A methionine sits on a helix of the target, a bacterial DUF2480 family protein, with a tyrosine and a tryptophan close by and a stretch of hydrophobic strand alongside. This is the surface facing our 94-residue minibinder.

Target sequence: MNFTIIDINDMLDKGIFKEDAFIAQAEQIDWALYKDKKILIRGCLSSIIPPWAYMILTGKLAAIAQSIRFGNEHDHIIILRKKNS

Starting binder: SNVRLVKLFYRFLKEFGLVDSEVEEKIRKILERVPDSNSEESVMRLLADFFEILRDFAERRGIDSEEIIQELARFFVANPSEFSEEWRKEIEEQ

Predicted structure:
Amino acid sequence: MNFTIIDINDMLDKGIFKEDAFIAQAEQIDWALYKDKKILIRGCLSSIIPPWAYMILTGKLAAIAQSIRFGNEHDHIIILRKKNS
Amino acid sequence: SNVRLVKLFYRFLKEFGLVDSEVEEKIRKILERVPDSNSEESVMRLLADFFEILRDFAERRGIDSEEIIQELARFFVANPSEFSEEWRKEIEEQ
Repeated sequence: MNFTIIDINDMLDKGIFKEDAFIAQAEQIDWALYKDKKILIRGCLSSIIPPWAYMILTGKLAAIAQSIRFGNEHDHIIILRKKNS
Repeated sequence: SNVRLVKLFYRFLKEFGLVDSEVEEKIRKILERVPDSNSEESVMRLLADFFEILRDFAERRGIDSEEIIQELARFFVANPSEFSEEWRKEIEEQ
């Protein structure tokens, strides 16, 4: 199964999760590129990620993605999927 | 704790008028099984439950779940004391 990955490690500020930096980066992403993709939002093993960070990413993708999963390639859970696909 | 996360979600639902008998029952069932710890996996599963509740409610009412999900995110950011102090503390220890 081929996923389009959004890796929270790529959204850290110098290896640290920072609220303002994360929000700013989420606003800079061209979300249209994820239209109709199967999205895997990959968590960070080295950092504790606040729940609202996942909510922000999901909110950006909910209307456009084919599906959204949290976790990693081997162990993930489906959280949203396009209603009439 | 995950219990506090569920209570914050329920407060959001009530404040935004997103509650009916089906939502109340789903929240009750979640509270019965929520673990005491807030491991990343348990939080991810809990968030999936929250999104399912919102999606199902929006579908039953014919409204847009995307907008509701965005409002939930803003609500959680605006109310960080219920959860963020634990996250801040863990981040600082890294």

All structures and binding effects described here are computed, not measured. At the start, binder helices 3 and 4 meet over that methionine, target Met55. Helix 3 also covers target Phe70, Ile77 and Ile79, while helix 5 lies against target Pro51. Each variant is made from the current lead, initially the starting binder, and compared with it.

## Binder positions 55 and 70

R55I with Q70W would impair recognition of the target. True? True, predicted recognition suffers, and neither mutation is kept. Ile55 only grazes target Leu80, where arginine rested, and Trp70 lies against target Lys60 instead of glutamine's partner, Gly59. Either change could be responsible.

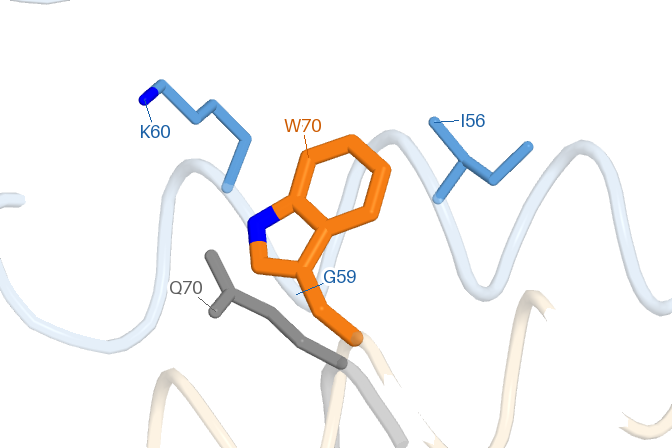
Q70W near target Ile56, Gly59 and Lys60, with the old side chain gray, the new one orange and target residues blue. Throughout, dashed lines are the polar contacts of just the one model drawn; the text goes by what most predictions agree on, which may be fewer bonds.

## Binder positions 44 and 66

Do M44H and E66F make this a weaker binder? No, predicted binding is about the same, so the current lead stays. His44 keeps methionine's contacts with target Tyr54 and Phe70, trades Gly71 for Ile77 and hydrogen-bonds to Tyr54. Phe66 reaches target Ala62 as well as Ala63. Losses elsewhere along binder helix 3 may offset these gains.

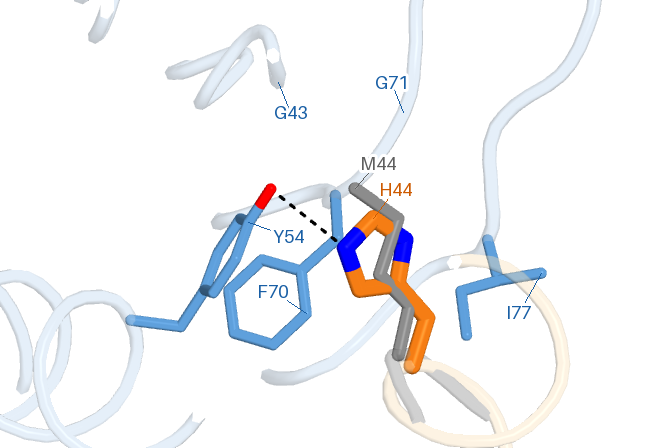
M44H among target Gly43, Tyr54, Phe70, Gly71 and Ile77.

## Binder position 94

Is Q94E bad news for binding? Yes, the prediction is worse, and glutamine stays. Neither side chain holds a steady target contact at this terminal position. The binder loses contacts with target Leu80 and Thr58 elsewhere, but nothing local explains why.

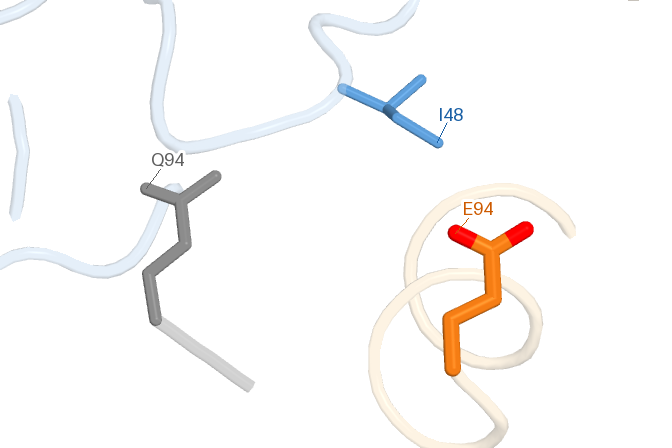
Q94E and target Ile48, with the old binder overlaid on the new pose.

## Binder positions 47 and 48

After L47F and A48V, does the binder hold the target more or less avidly? Apparently neither: modelled binding looks unchanged, and the pair is set aside. Val48 settles against target Ile79, which alanine only brushed. Phe47 retains target Pro51, Tyr54 and Met55 but loses Phe70. The extra bulk seems to redistribute packing without improving it.

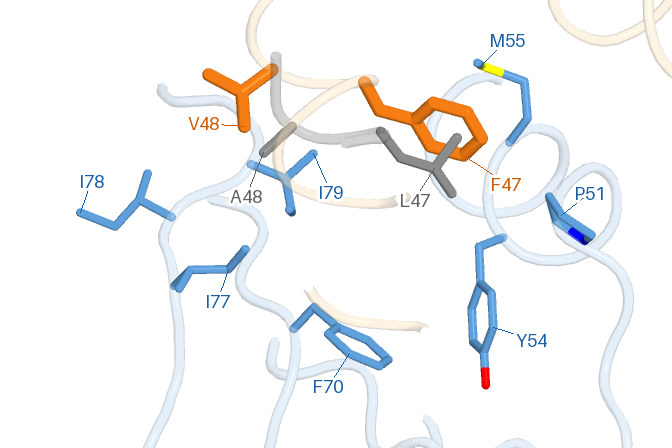
L47F and A48V with target Pro51, Tyr54, Met55, Phe70 and Ile77 to Ile79.

## Binder position 72

L72A would impair recognition. True? Not true; predicted recognition holds steady, and the current lead remains. Alanine gives up leucine's contact with target Met55, suggesting that this contact is dispensable, perhaps because other binder residues also cover the methionine.

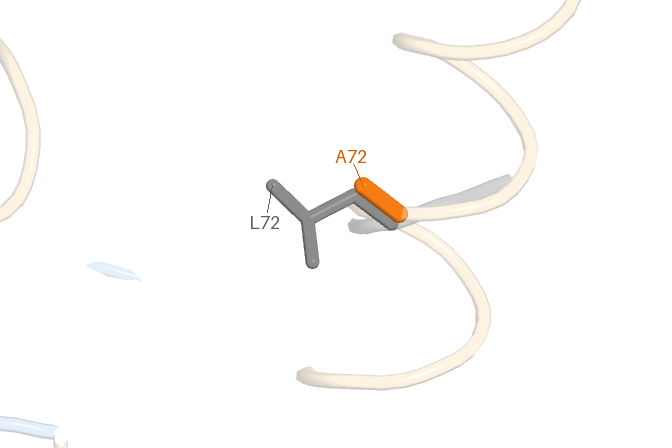
L72A, with the old binder overlaid on the new pose and no target residue near enough to draw.

## Binder position 44

Does M44F weaken the binder? No, it is predicted to bind far more strongly, and this variant becomes the current lead. Like methionine, Phe44 lies against target Tyr54 and Phe70, although the contact with Gly71 goes, as does binder Glu40's hydrogen bond to target Tyr54. A rigid, nonpolar ring probably fits these aromatic neighbours better than flexible methionine or the smaller, polar histidine.

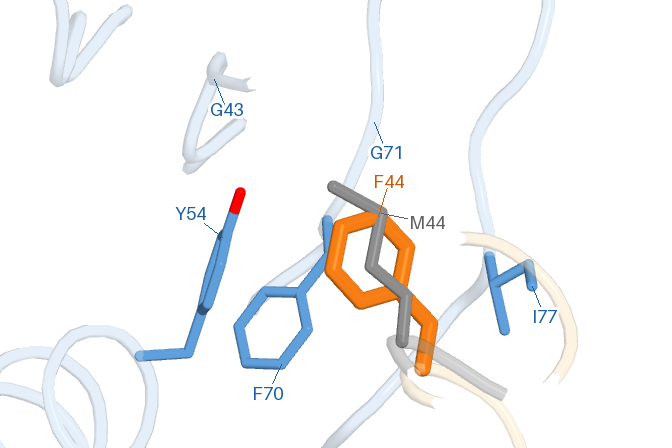
M44F among target Gly43, Tyr54, Phe70, Gly71 and Ile77.

## Binder positions 50 and 51

Might F50Y with F51L be bad news? Yes, very bad news for predicted binding, and both are dropped. Leu51 keeps target Met55, Thr58 and Ile79 but misses Phe70 and Leu80, which phenylalanine reached. Tyr50 loses only a glancing contact with target Met55. The missing ring at 51 is the likelier cause, though the pair cannot prove it.

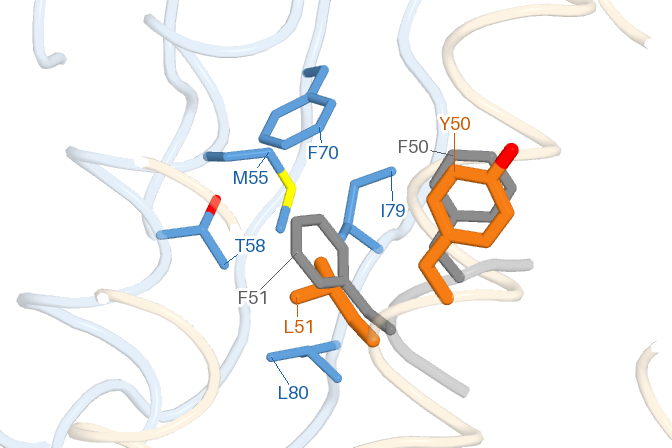
F51L and F50Y with target Met55, Thr58, Phe70, Ile79 and Leu80.

## Binder positions 55 and 88

After R55M and R88Q, is binding more or less avid? More avid, the prediction suggests, and both join the current lead. Binder Arg55 touched target Leu80 and hydrogen-bonded to the backbone of Arg81, but also brought its positive charge close to target Lys83. Methionine keeps the Leu80 contact without that charge, plausibly relieving repulsion. Gln88 gives up arginine's faint contact with target Glu19, and its share in the gain is unknown.

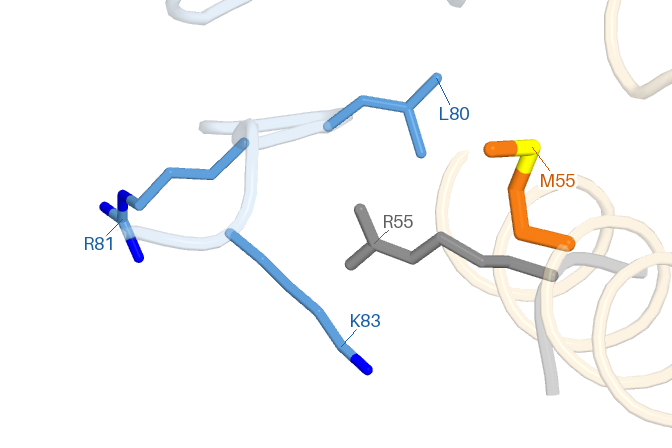
R55M beside target Leu80, Arg81 and Lys83.

## Binder positions 59 and 69

E59D with I69V would impair recognition. True? True, and severely in the prediction, so neither is kept. Each side chain loses just one carbon. Yet Asp59 lacks glutamate's salt bridge to target Lys83, and Val69 scarcely reaches target Thr58 and Gly59, where isoleucine sat. Lost reach at either position could explain the drop.

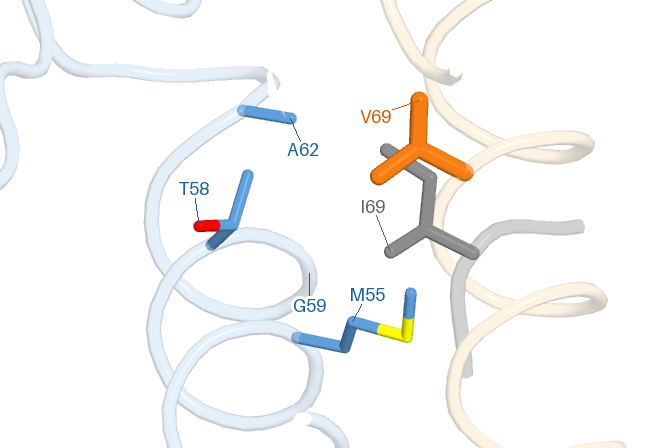
I69V with target Met55, Thr58, Gly59 and Ala62.

## Binder positions 52 and 77

Do E52R and V77Q make a weaker binder? No, a stronger one by prediction, and both are carried forward. Gln77 preserves valine's contact with target Trp52 and adds a hydrogen bond to target Glu19, a natural partner for its amide. Arg52 skims target Ile79 and Leu80, where glutamate had no steady contact. The hydrogen bond is an appealing explanation, but it is not tested alone.

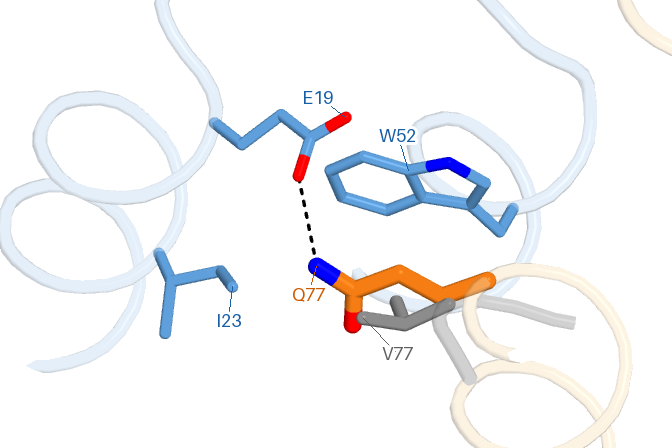
V77Q beside target Glu19, Ile23 and Trp52.

## Binder positions 51 and 55

Are F51I and M55W bad news for the binder? Yes, computed binding is far worse, and the current lead stands. Ile51 loses target Met55 while keeping phenylalanine's other partners. Binder Trp55 touches target Ala62 and Leu80, just as methionine did. Removing the ring at 51 again accompanies a large loss, although tryptophan's bulk may contribute.

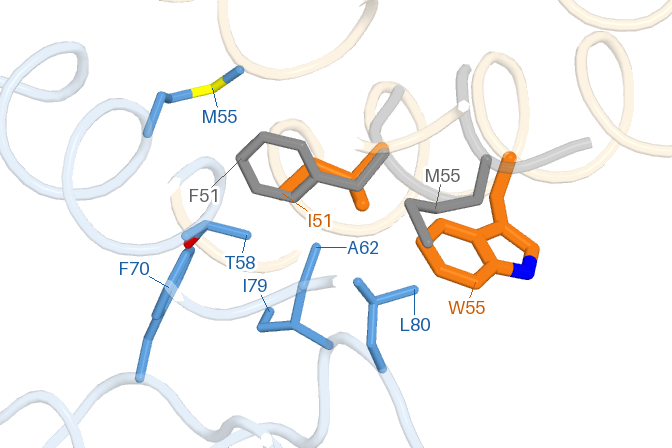
F51I and M55W with target Met55, Thr58, Ala62, Phe70, Ile79 and Leu80.

## Binder positions 73 and 84

With A73G and S84N, does the binder hold on more or less avidly? Far less avidly, it seems from the prediction, so both are discarded. Ala73 rested on target Met55, whereas glycine hardly meets it. Asn84 adds only a slight brush with target Glu19, where serine had no steady partner. Glycine removes a methyl group and tends to destabilize helices, making it the more plausible cause.

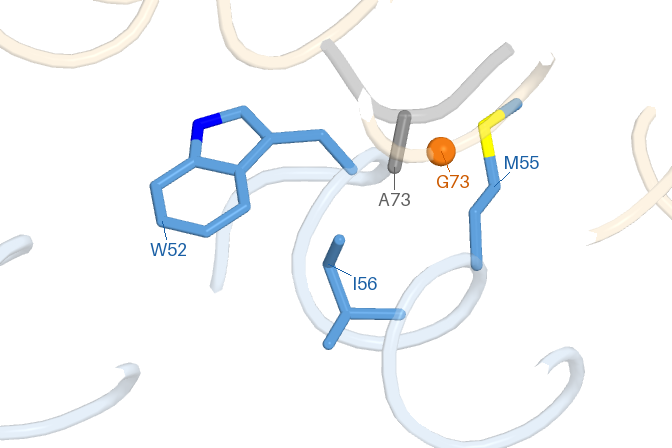
A73G facing target Trp52, Met55 and Ile56.

## Binder positions 48 and 77

A48F with Q77M would impair recognition. True? True, modelled recognition falls sharply, and the pair is rejected. Met77 keeps target Trp52 and gains Ile23 but forfeits the hydrogen bond to Glu19. Phe48 adds considerable bulk against target Ile79 without finding a new partner. Crowding, the lost bond or both may be responsible.

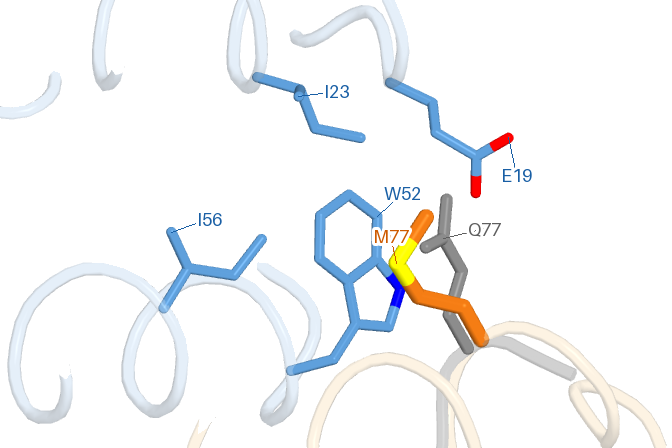
Q77M with target Glu19, Ile23, Trp52 and Ile56.

## Binder position 64

Does D64S weaken binding? No, predicted binding is essentially unchanged, and aspartate stays. Neither side chain makes steady contact with the target from this loop, which fits the neutral result.

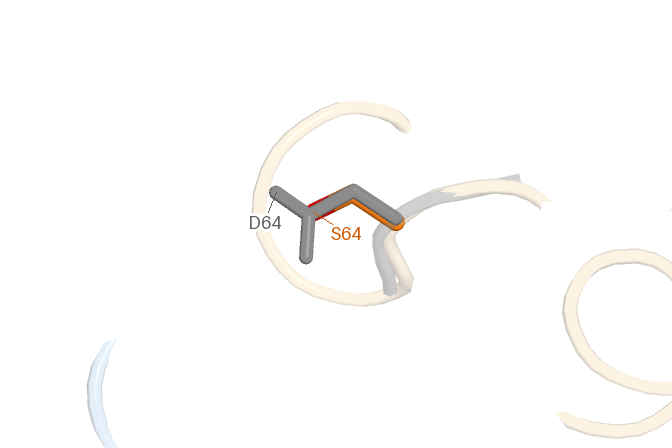
D64S, with no target residue near enough to draw.

## Binder positions 45 and 80

Would R45E with P80Y be bad news? Yes, binding is expected to weaken, and neither is adopted. Glu45 touches target Ile77 as arginine did, and Tyr80 reaches target Pro51, where proline had no steady contact. Binder Phe83 loses target Pro50, but that also happens with the neutral D64S, so the contacts leave this result unexplained.

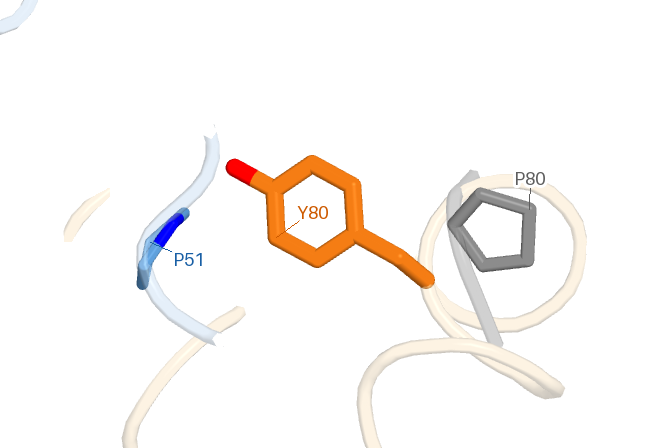
P80Y beside target Pro51.

## Binder position 69

After I69A, is the target bound more or less avidly? Far less avidly, by prediction, so isoleucine stays. Ile69 presses against target Gly59, while alanine only grazes Gly59 and Ala62. Glycine has no side chain, so the binder probably must supply the bulk to fill this space. This single mutation also suggests that I69V contributed to the earlier loss.

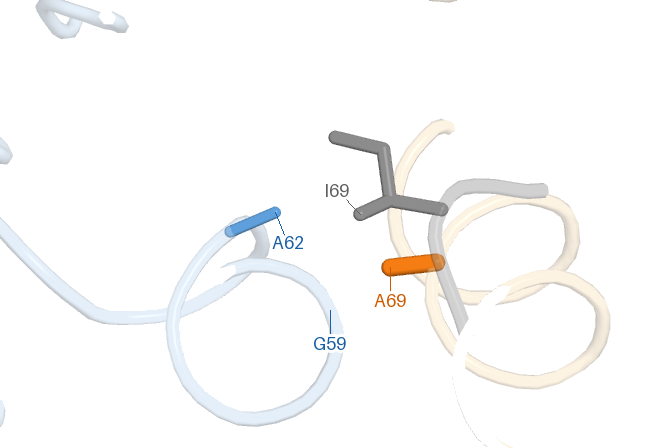
I69A near target Gly59 and Ala62, with the old binder overlaid on the new pose.

## The resulting design

The best design carries M44F, E52R, R55M, V77Q and R88Q. It is predicted to bind far better than the start, with a confidently modelled interface.

Final binder: SNVRLVKLFYRFLKEFGLVDSEVEEKIRKILERVPDSNSEESVFRLLADFFRILMDFAERRGIDSEEIIQELARFFQANPSEFSEEWQKEIEEQ

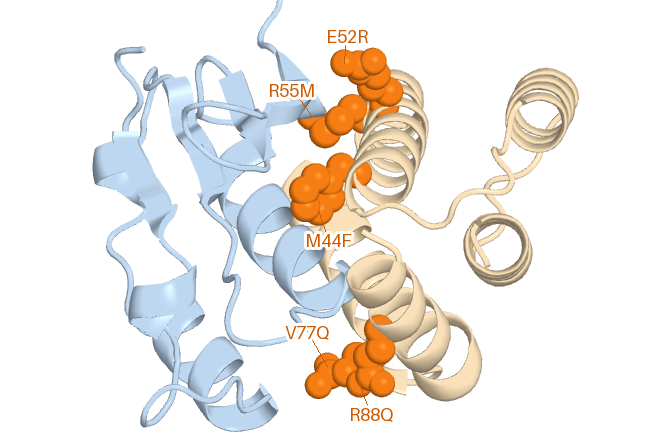
The whole final complex, with the target pale blue, the binder pale orange and side chains that differ from the start as orange spheres.

Against this target, the predictions favor a hydrophobic face with aromatic rings at binder positions 44 and 51. Phe44, against target Tyr54, Phe70 and Ile77, is the clearest gain. Phe51 spans the target's helix and strands, from Met55 to Leu80, and both paired variants that replace it fare far worse. Position 69 needs a substantial nonpolar side chain, such as isoleucine, over target Gly59.

With less certainty, because the mutations come in pairs, the predictions favor an uncharged methionine at binder position 55 against target Leu80, alanine at 73 against target Met55, and glutamine at 77 to reach both target Trp52 and Glu19. Binder positions 64 and 72 tolerate the smaller residues tried. The predictions argue against shortening 69 and, more tentatively, against removing the ring at 51, shortening Glu59, placing glycine at 73 or adding large rings at 48 and 55.